On this bacterial PIN domain-containing protein, the binder covers a patch of helices rich in aliphatic and aromatic side chains, along with a few charged residues and a short polar loop.

Target sequence: MICYAVIDTNVLVSALLSSHDDAATVQVVGKLFSGEVIPLLSKEILREYAEVLRRKKFGFSEETVSSLIYVIKKYGEMLAPTPTGEILPDMKDLPFYEVVLEKGEEEAYLVTGNLKHFPIKPFIVTAREFLDILNGNK

The starting design is a 66-residue minibinder: DEEEEEREEMRELIEELLEKLEPIIERARERYEKTGRGPKEFIKDMINAVIVAFKLARELLEELEQ

Folding the sequences together gives this model.
């Protein structure tokens, strides 16, 4: 089953840092690489990926970050979201919210570890909740 | 001129190298589906394949810049 999702940057960070196959974020990124999950992107989202993944505290090599972003861009869908005027607890999260709204609330999910940064919506889910949906738990 | 021609040649070489990445990625996907390897190792394999391709592209750029 193919699914569209906006992936919060911290999901990517968690997947790269984790050593466990059963970690939800690792499984989500694995589905992105397999083509089961098509990431939804914008210029603003890619800019944030590039900035956050390069922070020294994470210790990722430049080669790893550039390669991850290449795969995501290669298999992702670029959107130019319509500004919403929404106010979120952290306005840096707005580009992610706007992209999932641009794709459509019934067409895509927003996968995040920070649910309290967003409105409560059935299409805004944690990585574990997203996997349950994809595996038929709806 | 010669400078623009060299940049265009390098661009074409990089594009050709990146096109070769797609078959490598597709073979890694097929292997992952067939063998049932864990998603962490799959992610590592895919990233490493892209890293190798980028290193080759960088070496080509350095050779052209001298």

The binder's second helix runs from the target loop around Asp21, across target Phe33, to target Tyr70, while its first helix reaches target Lys74 and Tyr75. Each step mutates the best design so far, called the incumbent. All structures and changes in binding described here come from computation, not experiment.

## Step 1: Positions 18 and 43

Leu18→Phe + Ile43→Leu is predicted to weaken binding. In the incumbent, Leu18 grazes target Tyr70, and Ile43 rests against target Val26, Val29, Gly30 and Phe33. Leucine branches differently and may fit that hydrophobic patch less well, but the variant has no reliable pose to check.

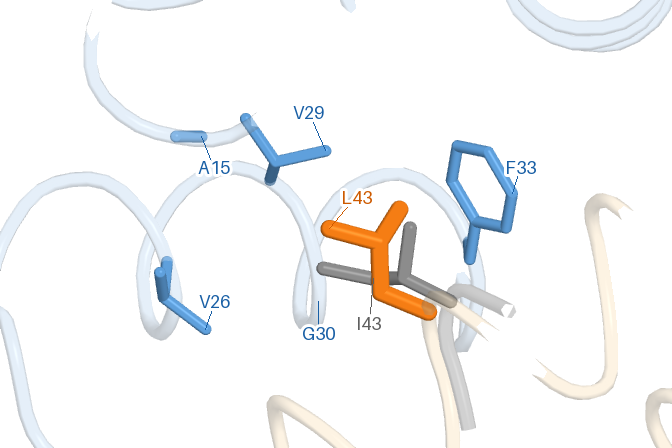
Ile43→Leu, with the old side chain gray, the new one orange, and target residues including Val29 and Phe33 blue. Here and below, any dashes link polar atoms that lie close in one sampled model; the discussion ignores those that don't recur across predictions.

## Step 2: Positions 29 and 51

Arg29→Leu + Ile51→His scores below the incumbent. Arg29, on the first helix, hydrogen-bonds to the backbone of target Phe33, which a leucine side chain cannot do. Ile51, on the second, leans on target Glu63. The variant's placement is uncertain, and either mutation could be responsible.

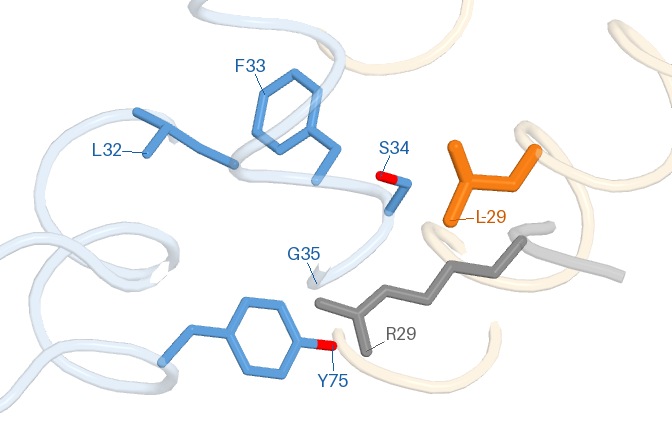
Arg29→Leu beside target Phe33, Ser34 and Tyr75.

## Step 3: Positions 22, 43 and 46

Glu22→Arg + Ile43→Met + Met46→Lys is computed to be unfavorable. No dependable pose emerges, but charge is a plausible cause. Arginine replaces the salt-bridge partner of target Lys74 with a like charge, and lysine brings a charge to where Met46 touches target Phe33.

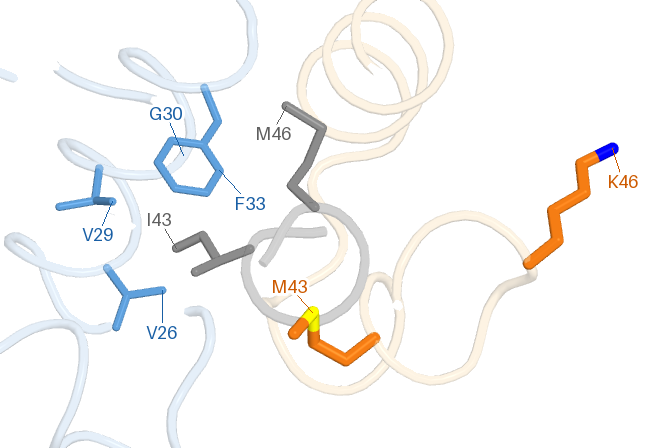
Ile43→Met + Met46→Lys, overlaid on the incumbent's pose, near target Val26 and Phe33.

## Step 4: Positions 22, 47 and 50

Glu22→Ile + Ile47→Ala + Val50→Leu underperforms in silico. The mutations remove the acid paired with target Lys74, shrink the side chain against target Phe33 and Thr64, and enlarge the one against target Ser67 and Tyr70. Without a trustworthy pose, a cavity or crowding remains conjecture.

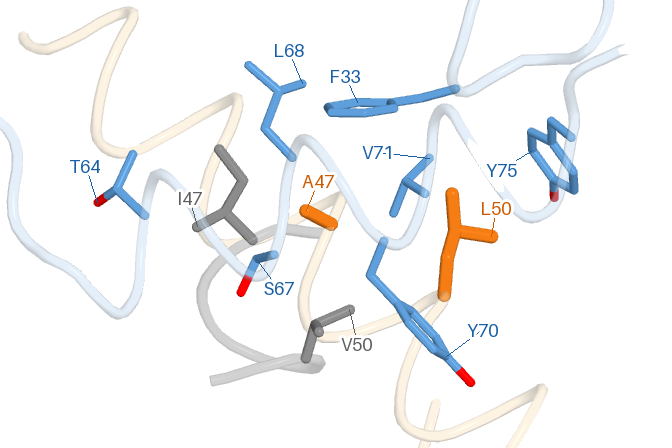
Ile47→Ala + Val50→Leu among target Phe33, Thr64, Ser67 and Tyr70.

## Step 5: Positions 39 and 40

With Pro39→Ala + Lys40→Arg, the design is predicted to bind more tightly and becomes the incumbent. Both residues sit at the start of the second helix. Lys40 hydrogen-bonds to the target backbone at Ala15, Leu16 and Ser18. Of these bonds, Arg40 keeps only the last, but it also lies along target Ser19, His20 and Asp21, where its broad, flat tip may suit the loop. Ala39 touches target Asp21 and Val26 more lightly than proline.

The first helix changes contacts too: binder Ile14 and Tyr32 engage, while binder Leu21, Glu22 and Ile25 let go. Neither mutation can be credited alone.

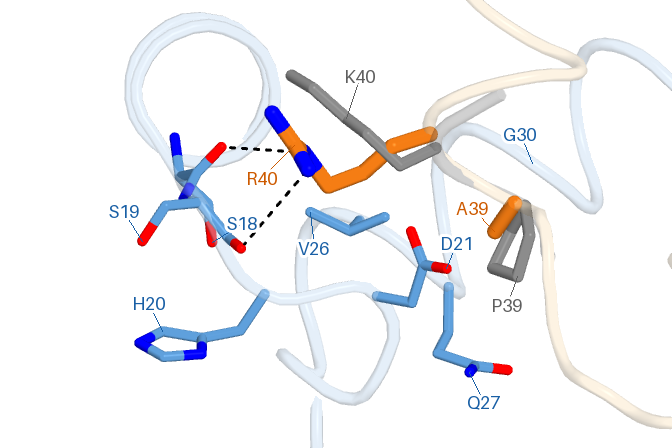
Pro39→Ala + Lys40→Arg beside target Ser18, Ser19, His20 and Asp21.

## Step 6: Positions 22 and 31

Glu22→Asp + Arg31→Lys is predicted to bind more weakly. Asp22 regains a salt bridge to target Lys74, and position 31 stays out of steady contact. However, binder Ile14 leaves target Tyr70, and binder Tyr32 leaves target Gln27 and Gly30. These losses may outweigh the new charge pair.

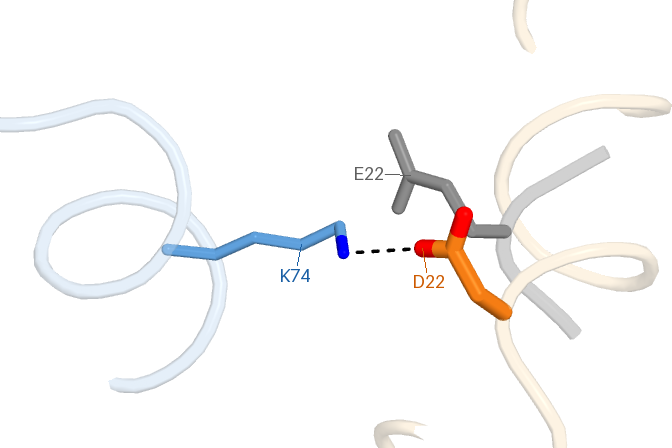
Glu22→Asp near target Lys74, with the old binder overlaid on the new pose.

## Step 7: Positions 29, 38 and 42

Arg29→Gln + Gly38→Ala + Phe42→Tyr scores far below the incumbent and cannot be placed reliably. Arg29 by now only brushes target Ser34, making the others likelier causes. Gly38, in the binder's loop, hydrogen-bonds through its backbone to target Asp21, perhaps in a conformation that alanine disfavors. Tyrosine adds a hydroxyl where Phe42 meets target Phe33 and Ser34.

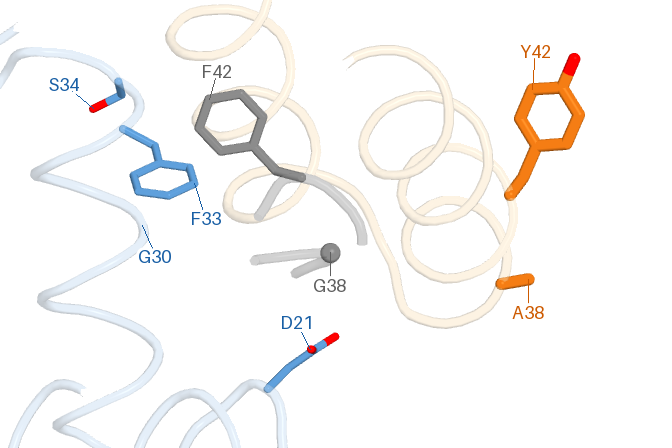
Gly38→Ala + Phe42→Tyr, overlaid on the incumbent's pose, near target Asp21, Phe33 and Ser34.

## Step 8: Positions 37 and 39

Arg37→Leu + Ala39→Gln is computed to be strongly unfavorable. Both original residues, in and just after the binder's loop, only skim target Asp21, and Ala39 also skims target Val26. The variant lacks a credible pose, and these faint contacts do not explain so large a loss.

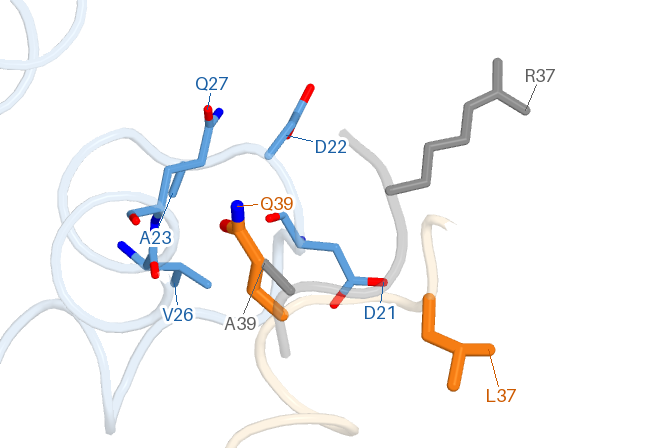
Arg37→Leu + Ala39→Gln around target Asp21, Val26 and Gln27.

## Step 9: Positions 40, 42 and 54

Arg40→Ser + Phe42→Tyr + Phe54→Gln is predicted to weaken binding greatly, leaving the pose unresolved. Serine is probably too short to follow the target loop as arginine does. The other mutations add polarity beside target Phe33 and remove the ring resting on target Tyr70.

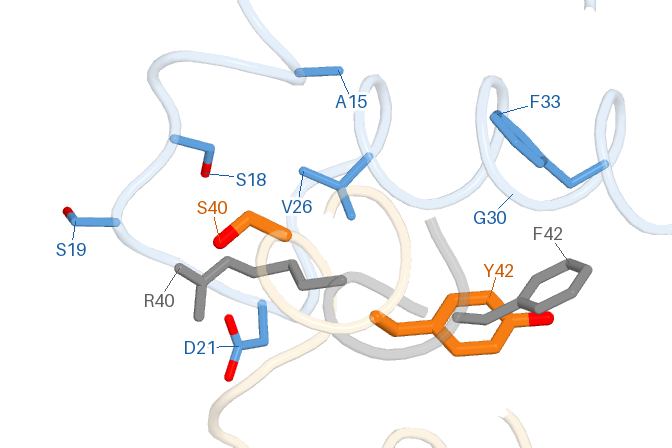
Arg40→Ser + Phe42→Tyr with target Ser18, Asp21 and Phe33.

## Step 10: Positions 18 and 22

Leu18→Phe + Glu22→Asp scores far above the incumbent, and both mutations carry forward. On the first helix, Leu18 contacts target Tyr70, whereas Phe18 lies against target Lys74, whose long side chain can pack on an aromatic face. Position 22 has no steady contact before or after. Elsewhere, binder Ala39 gains a backbone hydrogen bond to target Asp21, and binder Phe54 reaches target Ser66 and Ser67.

The contacts point toward Phe18, but no variant isolates it. Each mutation also appears in an earlier losing combination, so a poor result need not rule out its parts.

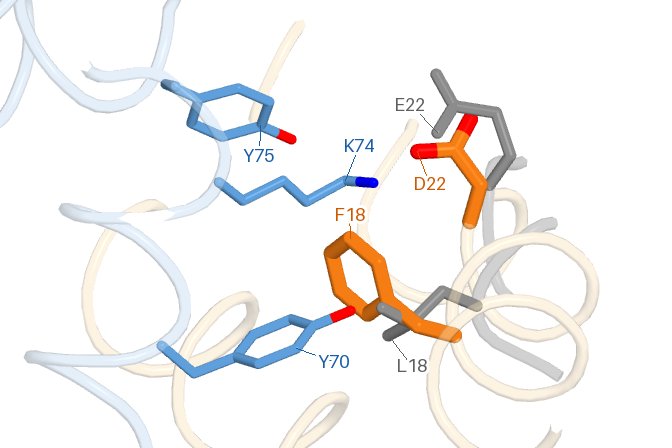
Leu18→Phe + Glu22→Asp beside target Tyr70, Lys74 and Tyr75.

## Step 11: Positions 40, 46 and 50

Arg40→Leu + Met46→Leu + Val50→Ser underperforms badly in silico, with no convincing pose. Leu40 cannot make arginine's side-chain hydrogen bond to target Ser18. Branched Leu46 may fit target Phe33 and Val71 less well than flexible methionine, and Ser50 brings polarity to the packing against target Ser67 and Tyr70.

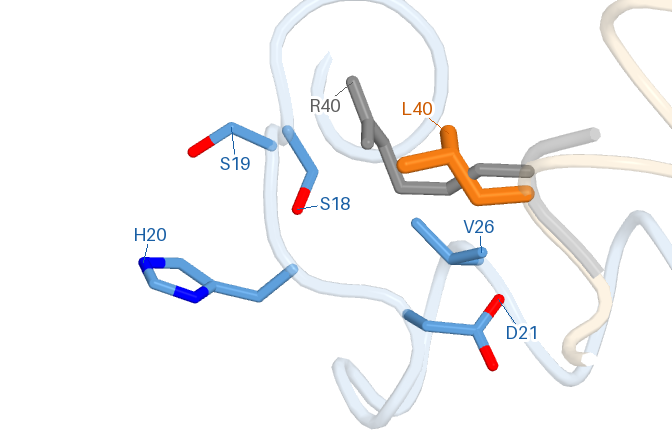
Arg40→Leu next to target Ser18, Ser19, His20 and Asp21.

## Step 12: Positions 11, 43 and 54

Arg11→Gln + Ile43→Val + Phe54→His is predicted to bind much more weakly, and its placement is unclear. Arg11 has no lasting target contact. The loss more plausibly comes from shortening Ile43 over target Val29, Gly30 and Phe33, or from putting a smaller, polar ring beside target Tyr70.

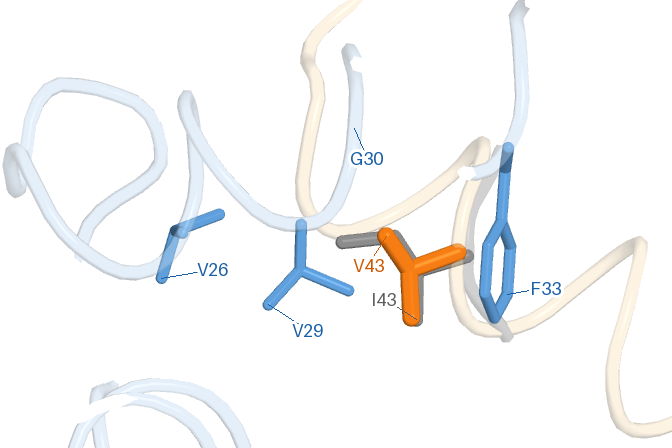
Ile43→Val facing target Val26, Val29, Gly30 and Phe33.

## Step 13: Positions 47 and 54

Ile47→Leu + Phe54→His is computed to be highly unfavorable. Leu47 still touches target Phe33 but trades target Thr64 for Ser67 and Leu68. His54 keeps none of phenylalanine's contacts with target Ser66, Ser67 and Tyr70, and binder Ala39 loses its bond to target Asp21. Losses so far apart suggest that the second helix sits less well.

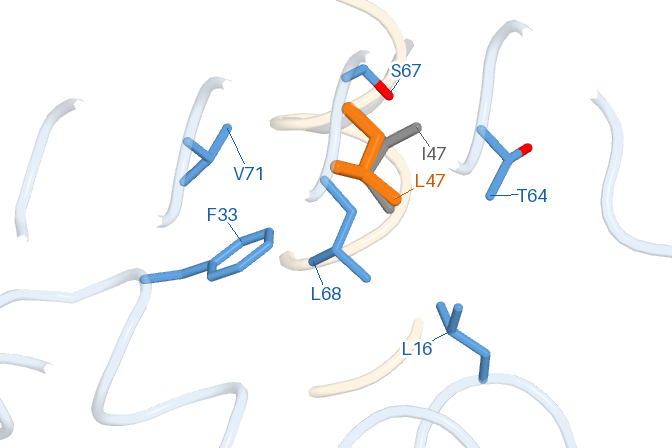
Ile47→Leu among target Phe33, Thr64, Ser67 and Leu68.

## Step 14: Positions 47, 50 and 54

Ile47→Leu + Val50→Ala + Phe54→His outperforms the incumbent in silico and replaces it. Leu47 makes the same contacts as in step 13, and Ala50 keeps valine's partners, target Ser67 and Tyr70. Now His54 reaches target Tyr70, as does binder Phe18.

Only Val50→Ala separates this variant from the previous one, so it accounts for the reversal in this background. A smaller side chain may let the helix settle with Leu47 and His54 both engaged. Its effect without them is untested.

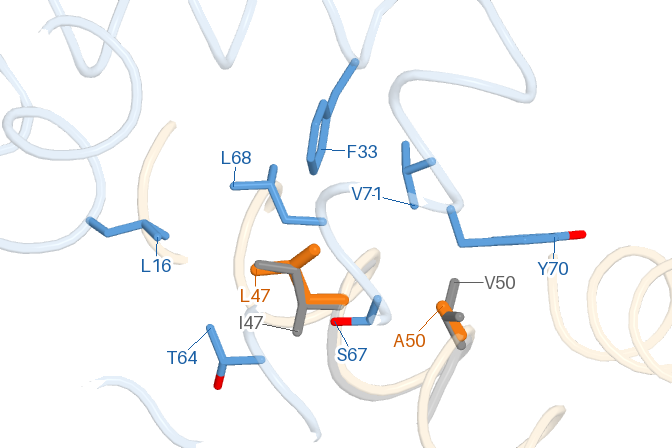
Ile47→Leu + Val50→Ala with target Phe33, Ser67, Leu68 and Tyr70.

## Step 15: Positions 36 and 51

Gly36→His + Ile51→Tyr scores far below the incumbent. In the binder's loop, His36 loses glycine's faint contacts with target Asp21 and Gln27. Tyr51 stays on target Glu63 and adds a backbone hydrogen bond to target Ser67. Although binder Ile25 and Arg29 gain contacts, binder Ile14 and Glu15 release target Tyr70, and Glu15 loses its salt bridge to target Lys74, apparently a poor exchange.

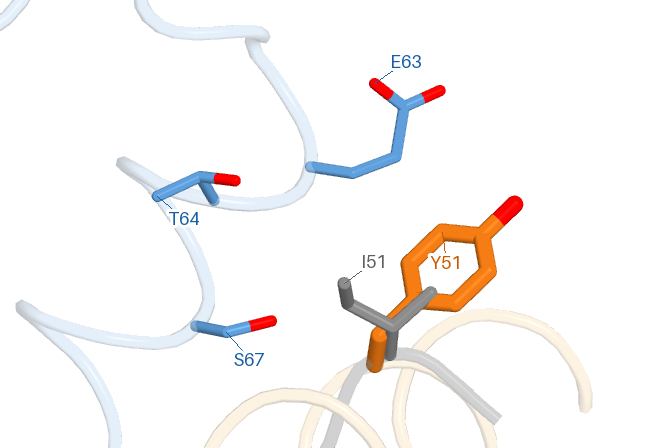
Ile51→Tyr beside target Glu63, Thr64 and Ser67.

## Step 16: Positions 13, 14 and 43

Leu13→Glu + Ile14→Val + Ile43→Val is predicted to weaken binding sharply and yields no reliable pose. Leu13 makes no steady contact, but Ile14 touches target Tyr70 and Ile43 covers the patch around target Gly30. Trimming a carbon from each isoleucine may loosen both contacts.

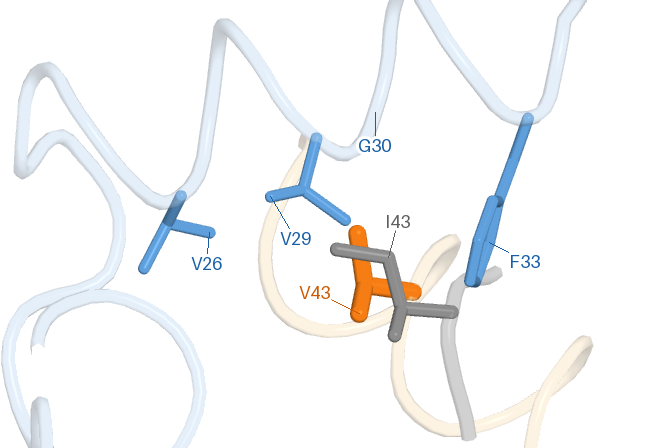
Ile43→Val near target Val29, Gly30 and Phe33.

## The resulting design

The best design comes from step 14 and scores far above the start, with a confidently predicted interface. It carries Leu18→Phe + Glu22→Asp + Pro39→Ala + Lys40→Arg + Ile47→Leu + Val50→Ala + Phe54→His.

Final sequence: DEEEEEREEMRELIEELFEKLDPIIERARERYEKTGRGAREFIKDMLNAAIVAHKLARELLEELEQ

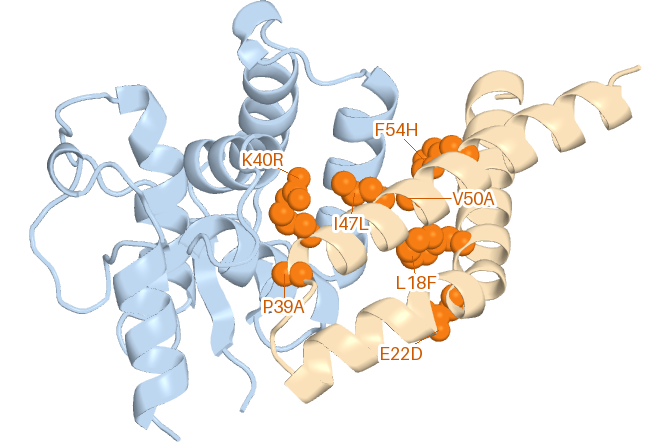
The final complex, with the target pale blue, the binder pale orange, and side chains that differ from the start as orange spheres.

The predictions favor a hydrophobic center, with binder Phe42, Ile43, Met46 and Leu47 surrounding target Phe33. At the target loop, they favor a long, hydrogen-bonding Arg40, preceded by small Gly38 and Ala39, whose backbones bond to target Asp21. Around target Tyr70 and Lys74, they favor the binder's aliphatic Ile14, acidic Glu15 and aromatic Phe18, with a small Ala50 when Leu47 and His54 are present. At the edges, binder Tyr32 hydrogen-bonds to target Gln27, and binder Lys55 pairs with target Glu63.

The predictions disfavor variants that reshape Ile43, add polarity at binder positions 42 or 46, shorten Arg40 to serine or leucine, or enlarge the binder's loop glycines. Each of these warnings rests on combined mutations, so none is established for a single substitution.